The target was a histidine kinase from Eggerthellaceae, possibly a single domain of it: MTNDQMAYLQRYGIDYAEAMDRFGGNEDLFVRLATKYLNDPHFHALEAAMAEGDAAAGEREAHSLKGVAGNLSFTQLYDLATRITDALRSDDLAGAQALMPELKQSHEAVVEALGGLA

The starting binder was a nanobody, numbered sequentially along its chain: EVQLVESGGGLVQPGGSLRLSCAASGRITILVVMAWYRQAPGKGRELVAGITFFDRTKYADSVKGRFTISRDNAKNTLYLQMNSLRPEDTAVYYCAAGGRFRVGDSGYAAEYMDYWGQGTLVTVSS

Every structure and binding outcome described here came from computation, not measurement.

## Design 1: F53L

F53L, in the binder's CDR2, appeared highly detrimental to predicted binding. F53 had rested against target residues D4, Q5 and Y8, with a hydrogen bond from its backbone to Q5. With leucine, no reliable bound arrangement emerged. Leucine is also hydrophobic, so the loss suggested that this stretch of helix needed the broad, flat face of a ring.

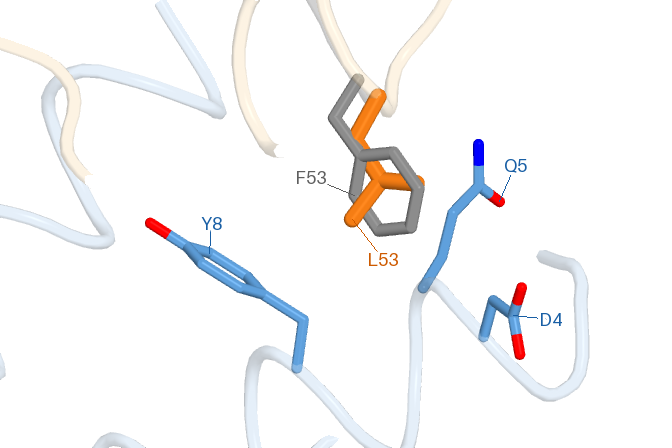
F53L is shown with the old side chain in gray, the new one in orange, and target residues D4, Q5 and Y8 in blue. Here and below, any dashes link polar atoms that lie close in one sampled model; the discussion ignores those that don't recur across predictions.

## Design 2: F101H

F101H, in CDR3, made predicted binding much stronger. Phenylalanine had lain against the target's G115 and G116. Histidine kept both contacts, added packing against target residues Y8 and E112, and formed a hydrogen bond to Y8. Its ring probably suited the site because it could cover the backbone exposed at the glycines while offering a polar nitrogen to the tyrosine. The change was carried forward.

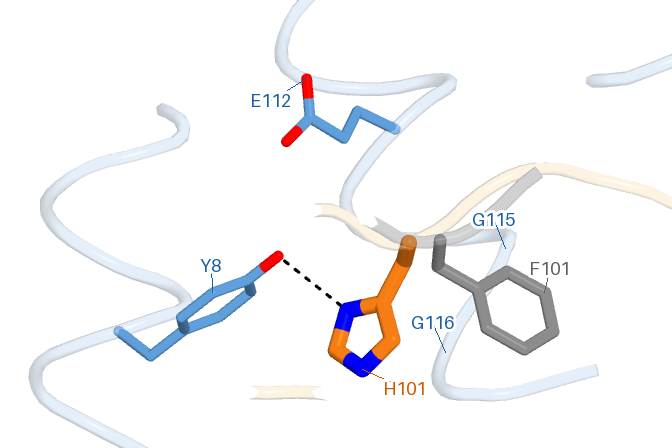
F101H is shown with target residues Y8, E112, G115 and G116.

## Design 3: F54W

The F54W variant was set against the best design so far, and its predicted binding was found to be far inferior. In CDR2, F54 had touched M1, Q5, Y8 and L9 at one end of the target chain and G116 and L117 at the other. The tryptophan variant could not be placed with confidence, perhaps because its double ring was too large for the space where those ends met.

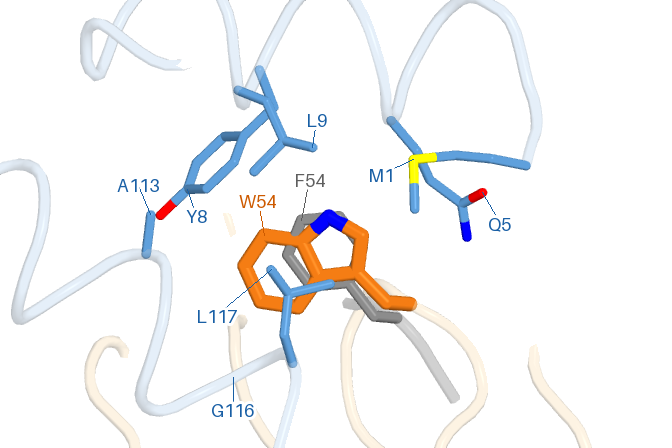
F54W is shown among target residues including M1, Q5, Y8, L9, G116 and L117.

## Design 4: R102G

R102G, in CDR3, appeared very harmful to modelled binding. Arginine and glycine alike only grazed the target's G115, and the differences lay elsewhere. The binder's R100 lost its salt bridge to target E112, and its H101 lost both the hydrogen bond and the packing with target Y8.

New contacts, from binder I30 to target Y8 and from H101 to the backbone of target G115, did not compensate. Glycine gives a backbone unusual freedom, so it may have loosened the loop that positioned its neighbors.

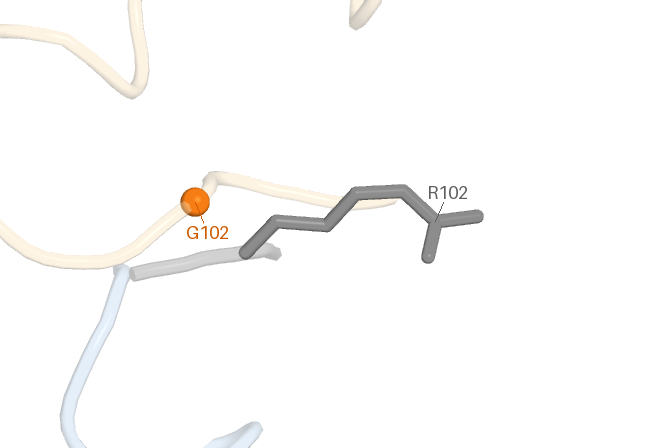
R102G is shown with no target residue near enough to be drawn.

## Design 5: F54V

F54V made computed binding much weaker. Where the binder's phenylalanine had spanned both ends of the target chain, valine yielded no dependable complex. Its short, branched side chain probably could not reach from target Y8 and L9 across to G116 and L117.

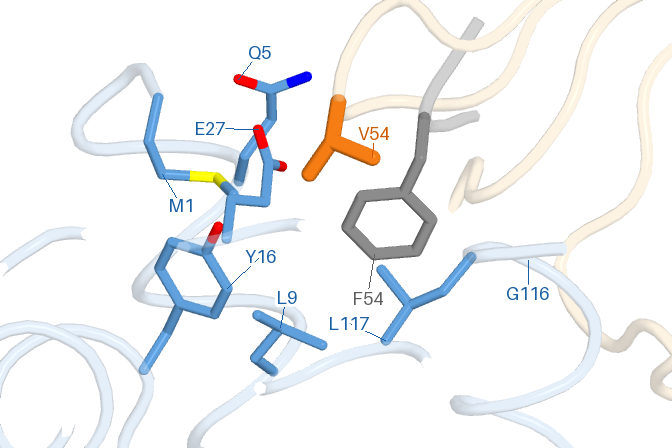
F54V is shown with target residues including M1, Q5, L9, G116 and L117.

## Design 6: R56Q

Compared with the best design so far, the R56Q variant was far inferior in predicted binding. R56, in CDR2, had leaned on the target's L117 and hydrogen-bonded to its backbone. Glutamine left the binder's placement uncertain. It can also donate hydrogen bonds, but it is shorter and may have covered L117 poorly, although no trustworthy contacts were available to explain so large a loss.

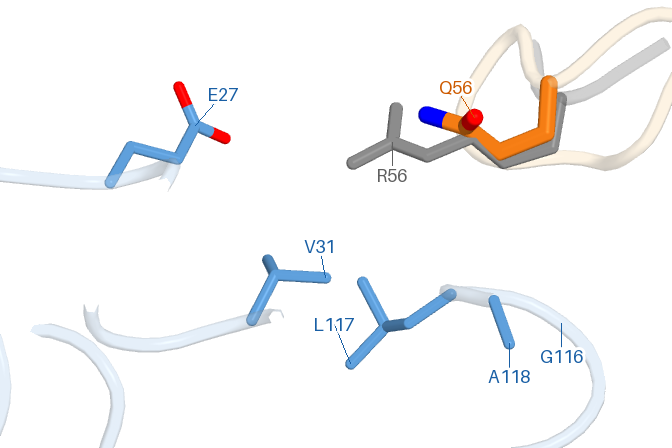
R56Q is shown with target residues E27, V31, G116, L117 and A118.

## Design 7: V103R

V103R, in CDR3, appeared strongly detrimental to predicted binding. Valine had made a nonpolar contact with L38 on a target helix, whereas the arginine variant had no well-defined position on the target. A long, charged side chain was presumably a poor match for this hydrophobic spot.

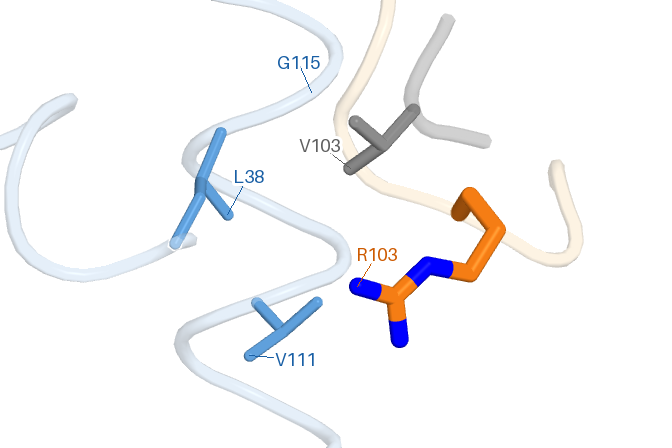
V103R is shown with target residues L38, V111 and G115.

## Design 8: F54Y

F54Y made modelled binding far weaker. The change added only a hydroxyl to the binder's ring, yet no convincing complex remained. Phenylalanine had been surrounded in part by the target's nonpolar M1, L9 and L117, where a hydroxyl may have lacked either room or a hydrogen-bonding partner.

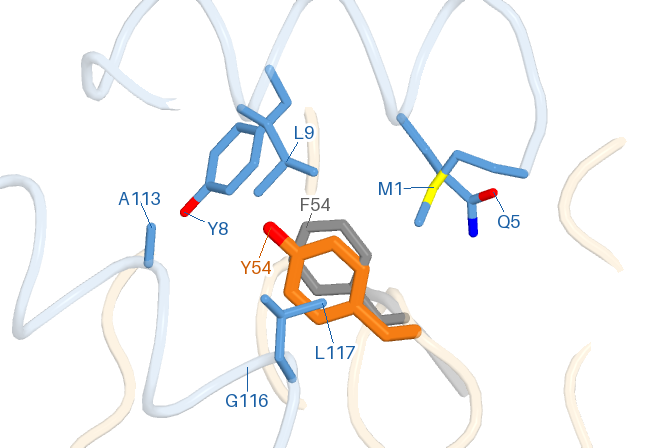
F54Y is shown among target residues including M1, Q5, Y8, L9, A113 and L117.

## Design 9: F53T

The F53T variant fell far below the best design so far in predicted binding. The ring's contacts with target D4, Q5 and Y8 gave way to an uncertain placement. Threonine could in principle make the same backbone hydrogen bond to Q5, so the missing aromatic surface was the likelier cause.

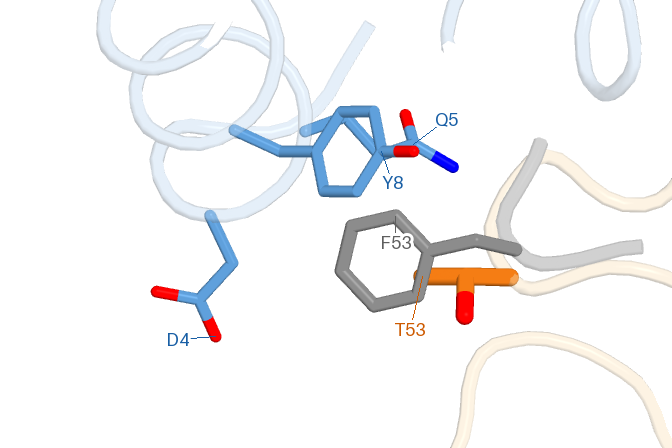
F53T, laid onto the earlier design's pose, is shown with target residues D4, Q5 and Y8.

## Design 10: F54I

F54I appeared severely detrimental to computed binding. Isoleucine preserved the hydrophobic character of the residue that had bridged the target's two ends, but gave no credible bound structure. Together with the tryptophan, valine and tyrosine results, this suggested that the site selected for the size and flat shape of phenylalanine as well as its low polarity.

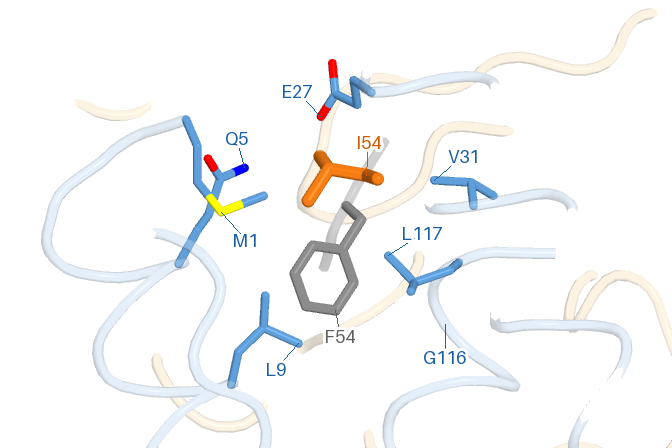
F54I is shown with target residues including M1, Q5, L9, G116 and L117.

## Design 11: V32L

V32L, in CDR1, made predicted binding weaker. In the best design so far, valine only brushed the target's Y8, while leucine packed against it. The added contact did not explain the loss. One possibility was that the larger side chain crowded a tyrosine already engaged by the binder's F53, F54 and H101.

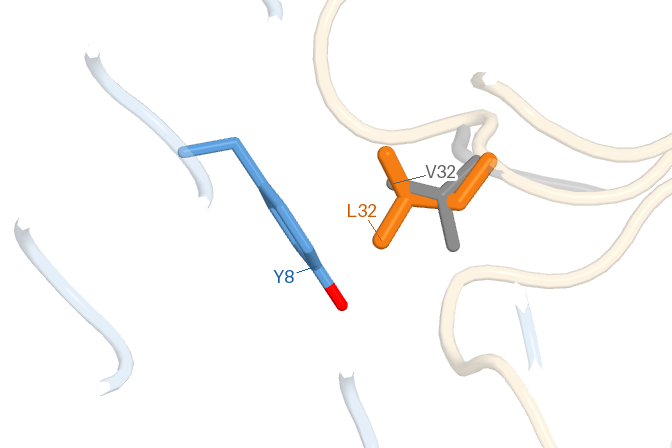
V32L is shown beside target residue Y8.

## Design 12: G107Q

Set against the best design so far, the G107Q variant proved superior in predicted binding. Glycine at this CDR3 position had made no lasting contact with the target, whereas glutamine formed a hydrogen bond to the backbone of target G115. Its amide probably had the reach to add a polar anchor beside the surface covered by the binder's H101. The change was carried forward together with F101H.

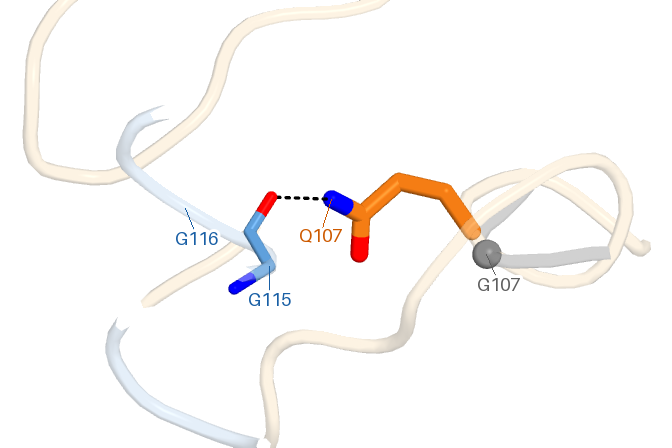
G107Q is shown with target residues G115 and G116.

## Design 13: R56Y

R56Y appeared inconsequential for predicted binding. Tyrosine gave up arginine's hydrogen bond to the backbone of target L117, but lay against both L117 and A118, and the binder's V103 gained a contact with target V111. The wider packing may have offset the lost bond, which implied that a positive charge was not essential here. Arginine was retained.

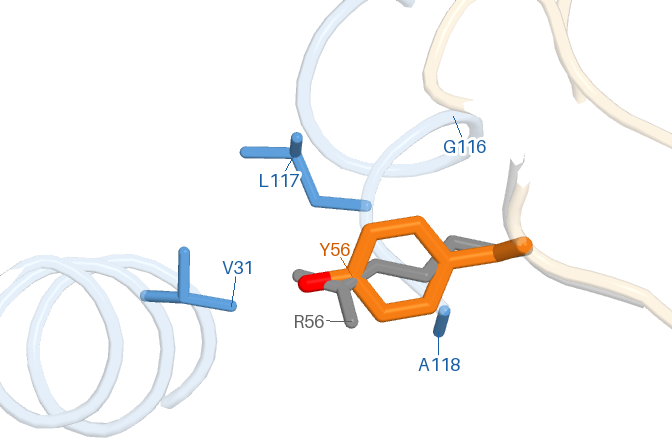
R56Y is shown with target residues V31, G116, L117 and A118.

## Design 14: R56G

R56G made modelled binding weaker. Glycine lost both the packing and the hydrogen bond with target L117 and formed no persistent contact in their place. The position seemed to benefit from a large side chain able to cover the end of the target chain. Size alone did not explain why glutamine had fared worse still, though that change had been made before G107Q was present.

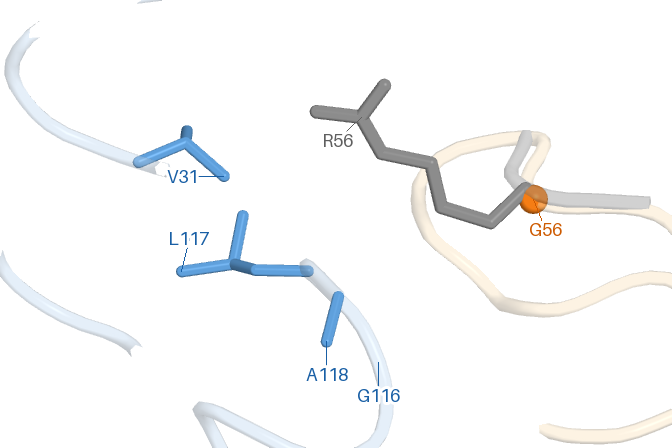
R56G is shown with target residues V31, G116, L117 and A118.

## Design 15: V103P

The V103P variant was compared with the best design so far, and its predicted binding was essentially indistinguishable. Proline kept valine's contact with target L38 and also reached V111, while the binder's R56 gained a contact with target A118. Either compact, nonpolar residue seemed sufficient for this patch, and valine was kept.

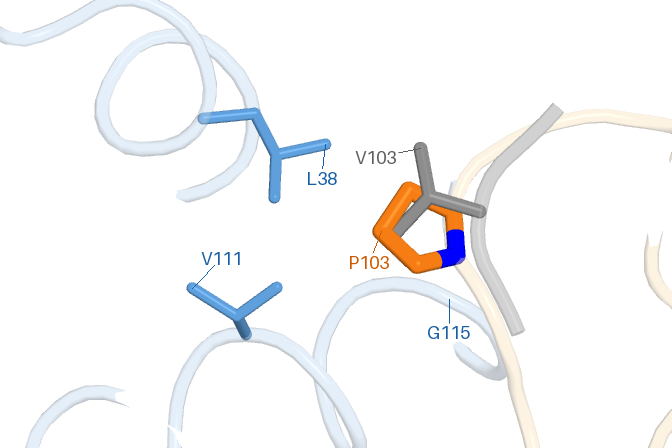
V103P is shown with target residues L38, V111 and G115.

## Design 16: V32P

V32P appeared to matter little for computed binding. Proline, like valine, made only glancing contact with target Y8. Elsewhere, binder I30 settled against Y8 and binder D55 formed a hydrogen bond to target Q5, without clear benefit. Proline may have been compact enough to avoid the crowding suspected with leucine. The change was not kept.

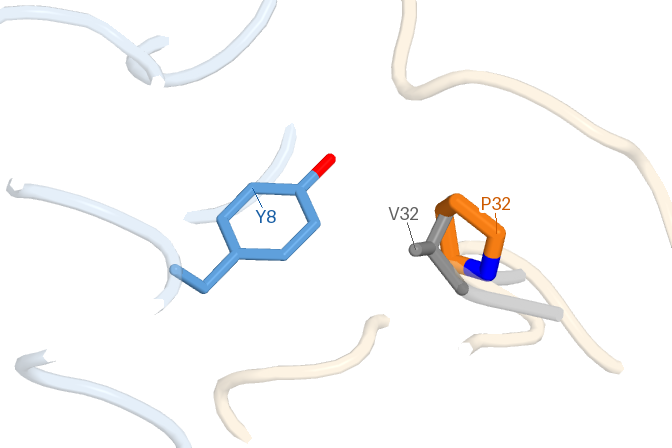
V32P is shown beside target residue Y8.

## The final design and the target's preferences

The best design overall was design 12, which combined F101H and G107Q. Its interface was modelled with confidence, and its predicted binding was far stronger than that of the starting nanobody.

Its sequence was: EVQLVESGGGLVQPGGSLRLSCAASGRITILVVMAWYRQAPGKGRELVAGITFFDRTKYADSVKGRFTISRDNAKNTLYLQMNSLRPEDTAVYYCAAGGRHRVGDSQYAAEYMDYWGQGTLVTVSS

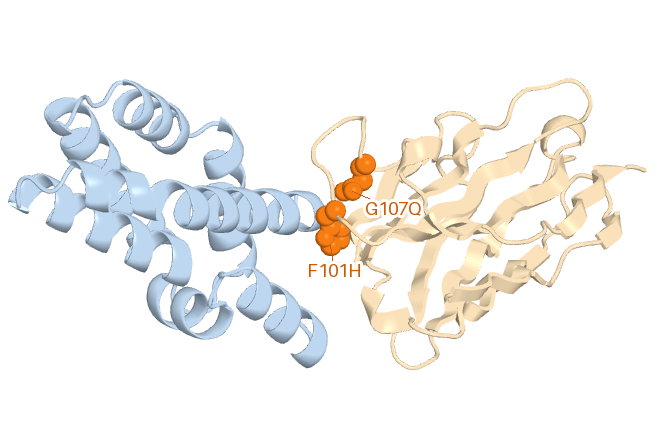
The final complex is shown with the target in pale blue, the binder in pale orange, and the side chains introduced by F101H and G107Q as orange spheres.

The predictions favored a binder that held both ends of the target chain at once. In CDR2, this called for phenylalanine at position 53, against target D4, Q5 and Y8, and at position 54, between the target's first helix and its G116 and L117. Beside them, the binder's T52 packed against target G116 and hydrogen-bonded to its backbone, although it was never varied. Position 56 did best with a large side chain lying on target L117, either arginine or tyrosine.

In CDR3, the predictions favored polar groups with specific partners: histidine at 101, hydrogen-bonded to target Y8 while covering G115 and G116, and glutamine at 107, reaching the backbone of G115. The binder's R100, also never varied, supplied a salt bridge to target E112. Position 103 suited a compact nonpolar residue, valine or proline, against target L38, and position 32 in CDR1 accepted the same pair.

The predictions disfavored every replacement tried for F53 and F54, even the closely related aromatics at 54. They also argued against glutamine or glycine at 56, arginine at 103, the extra bulk of leucine at 32, and glycine at 102, where a residue that hardly met the target seemed to keep its neighbors in place.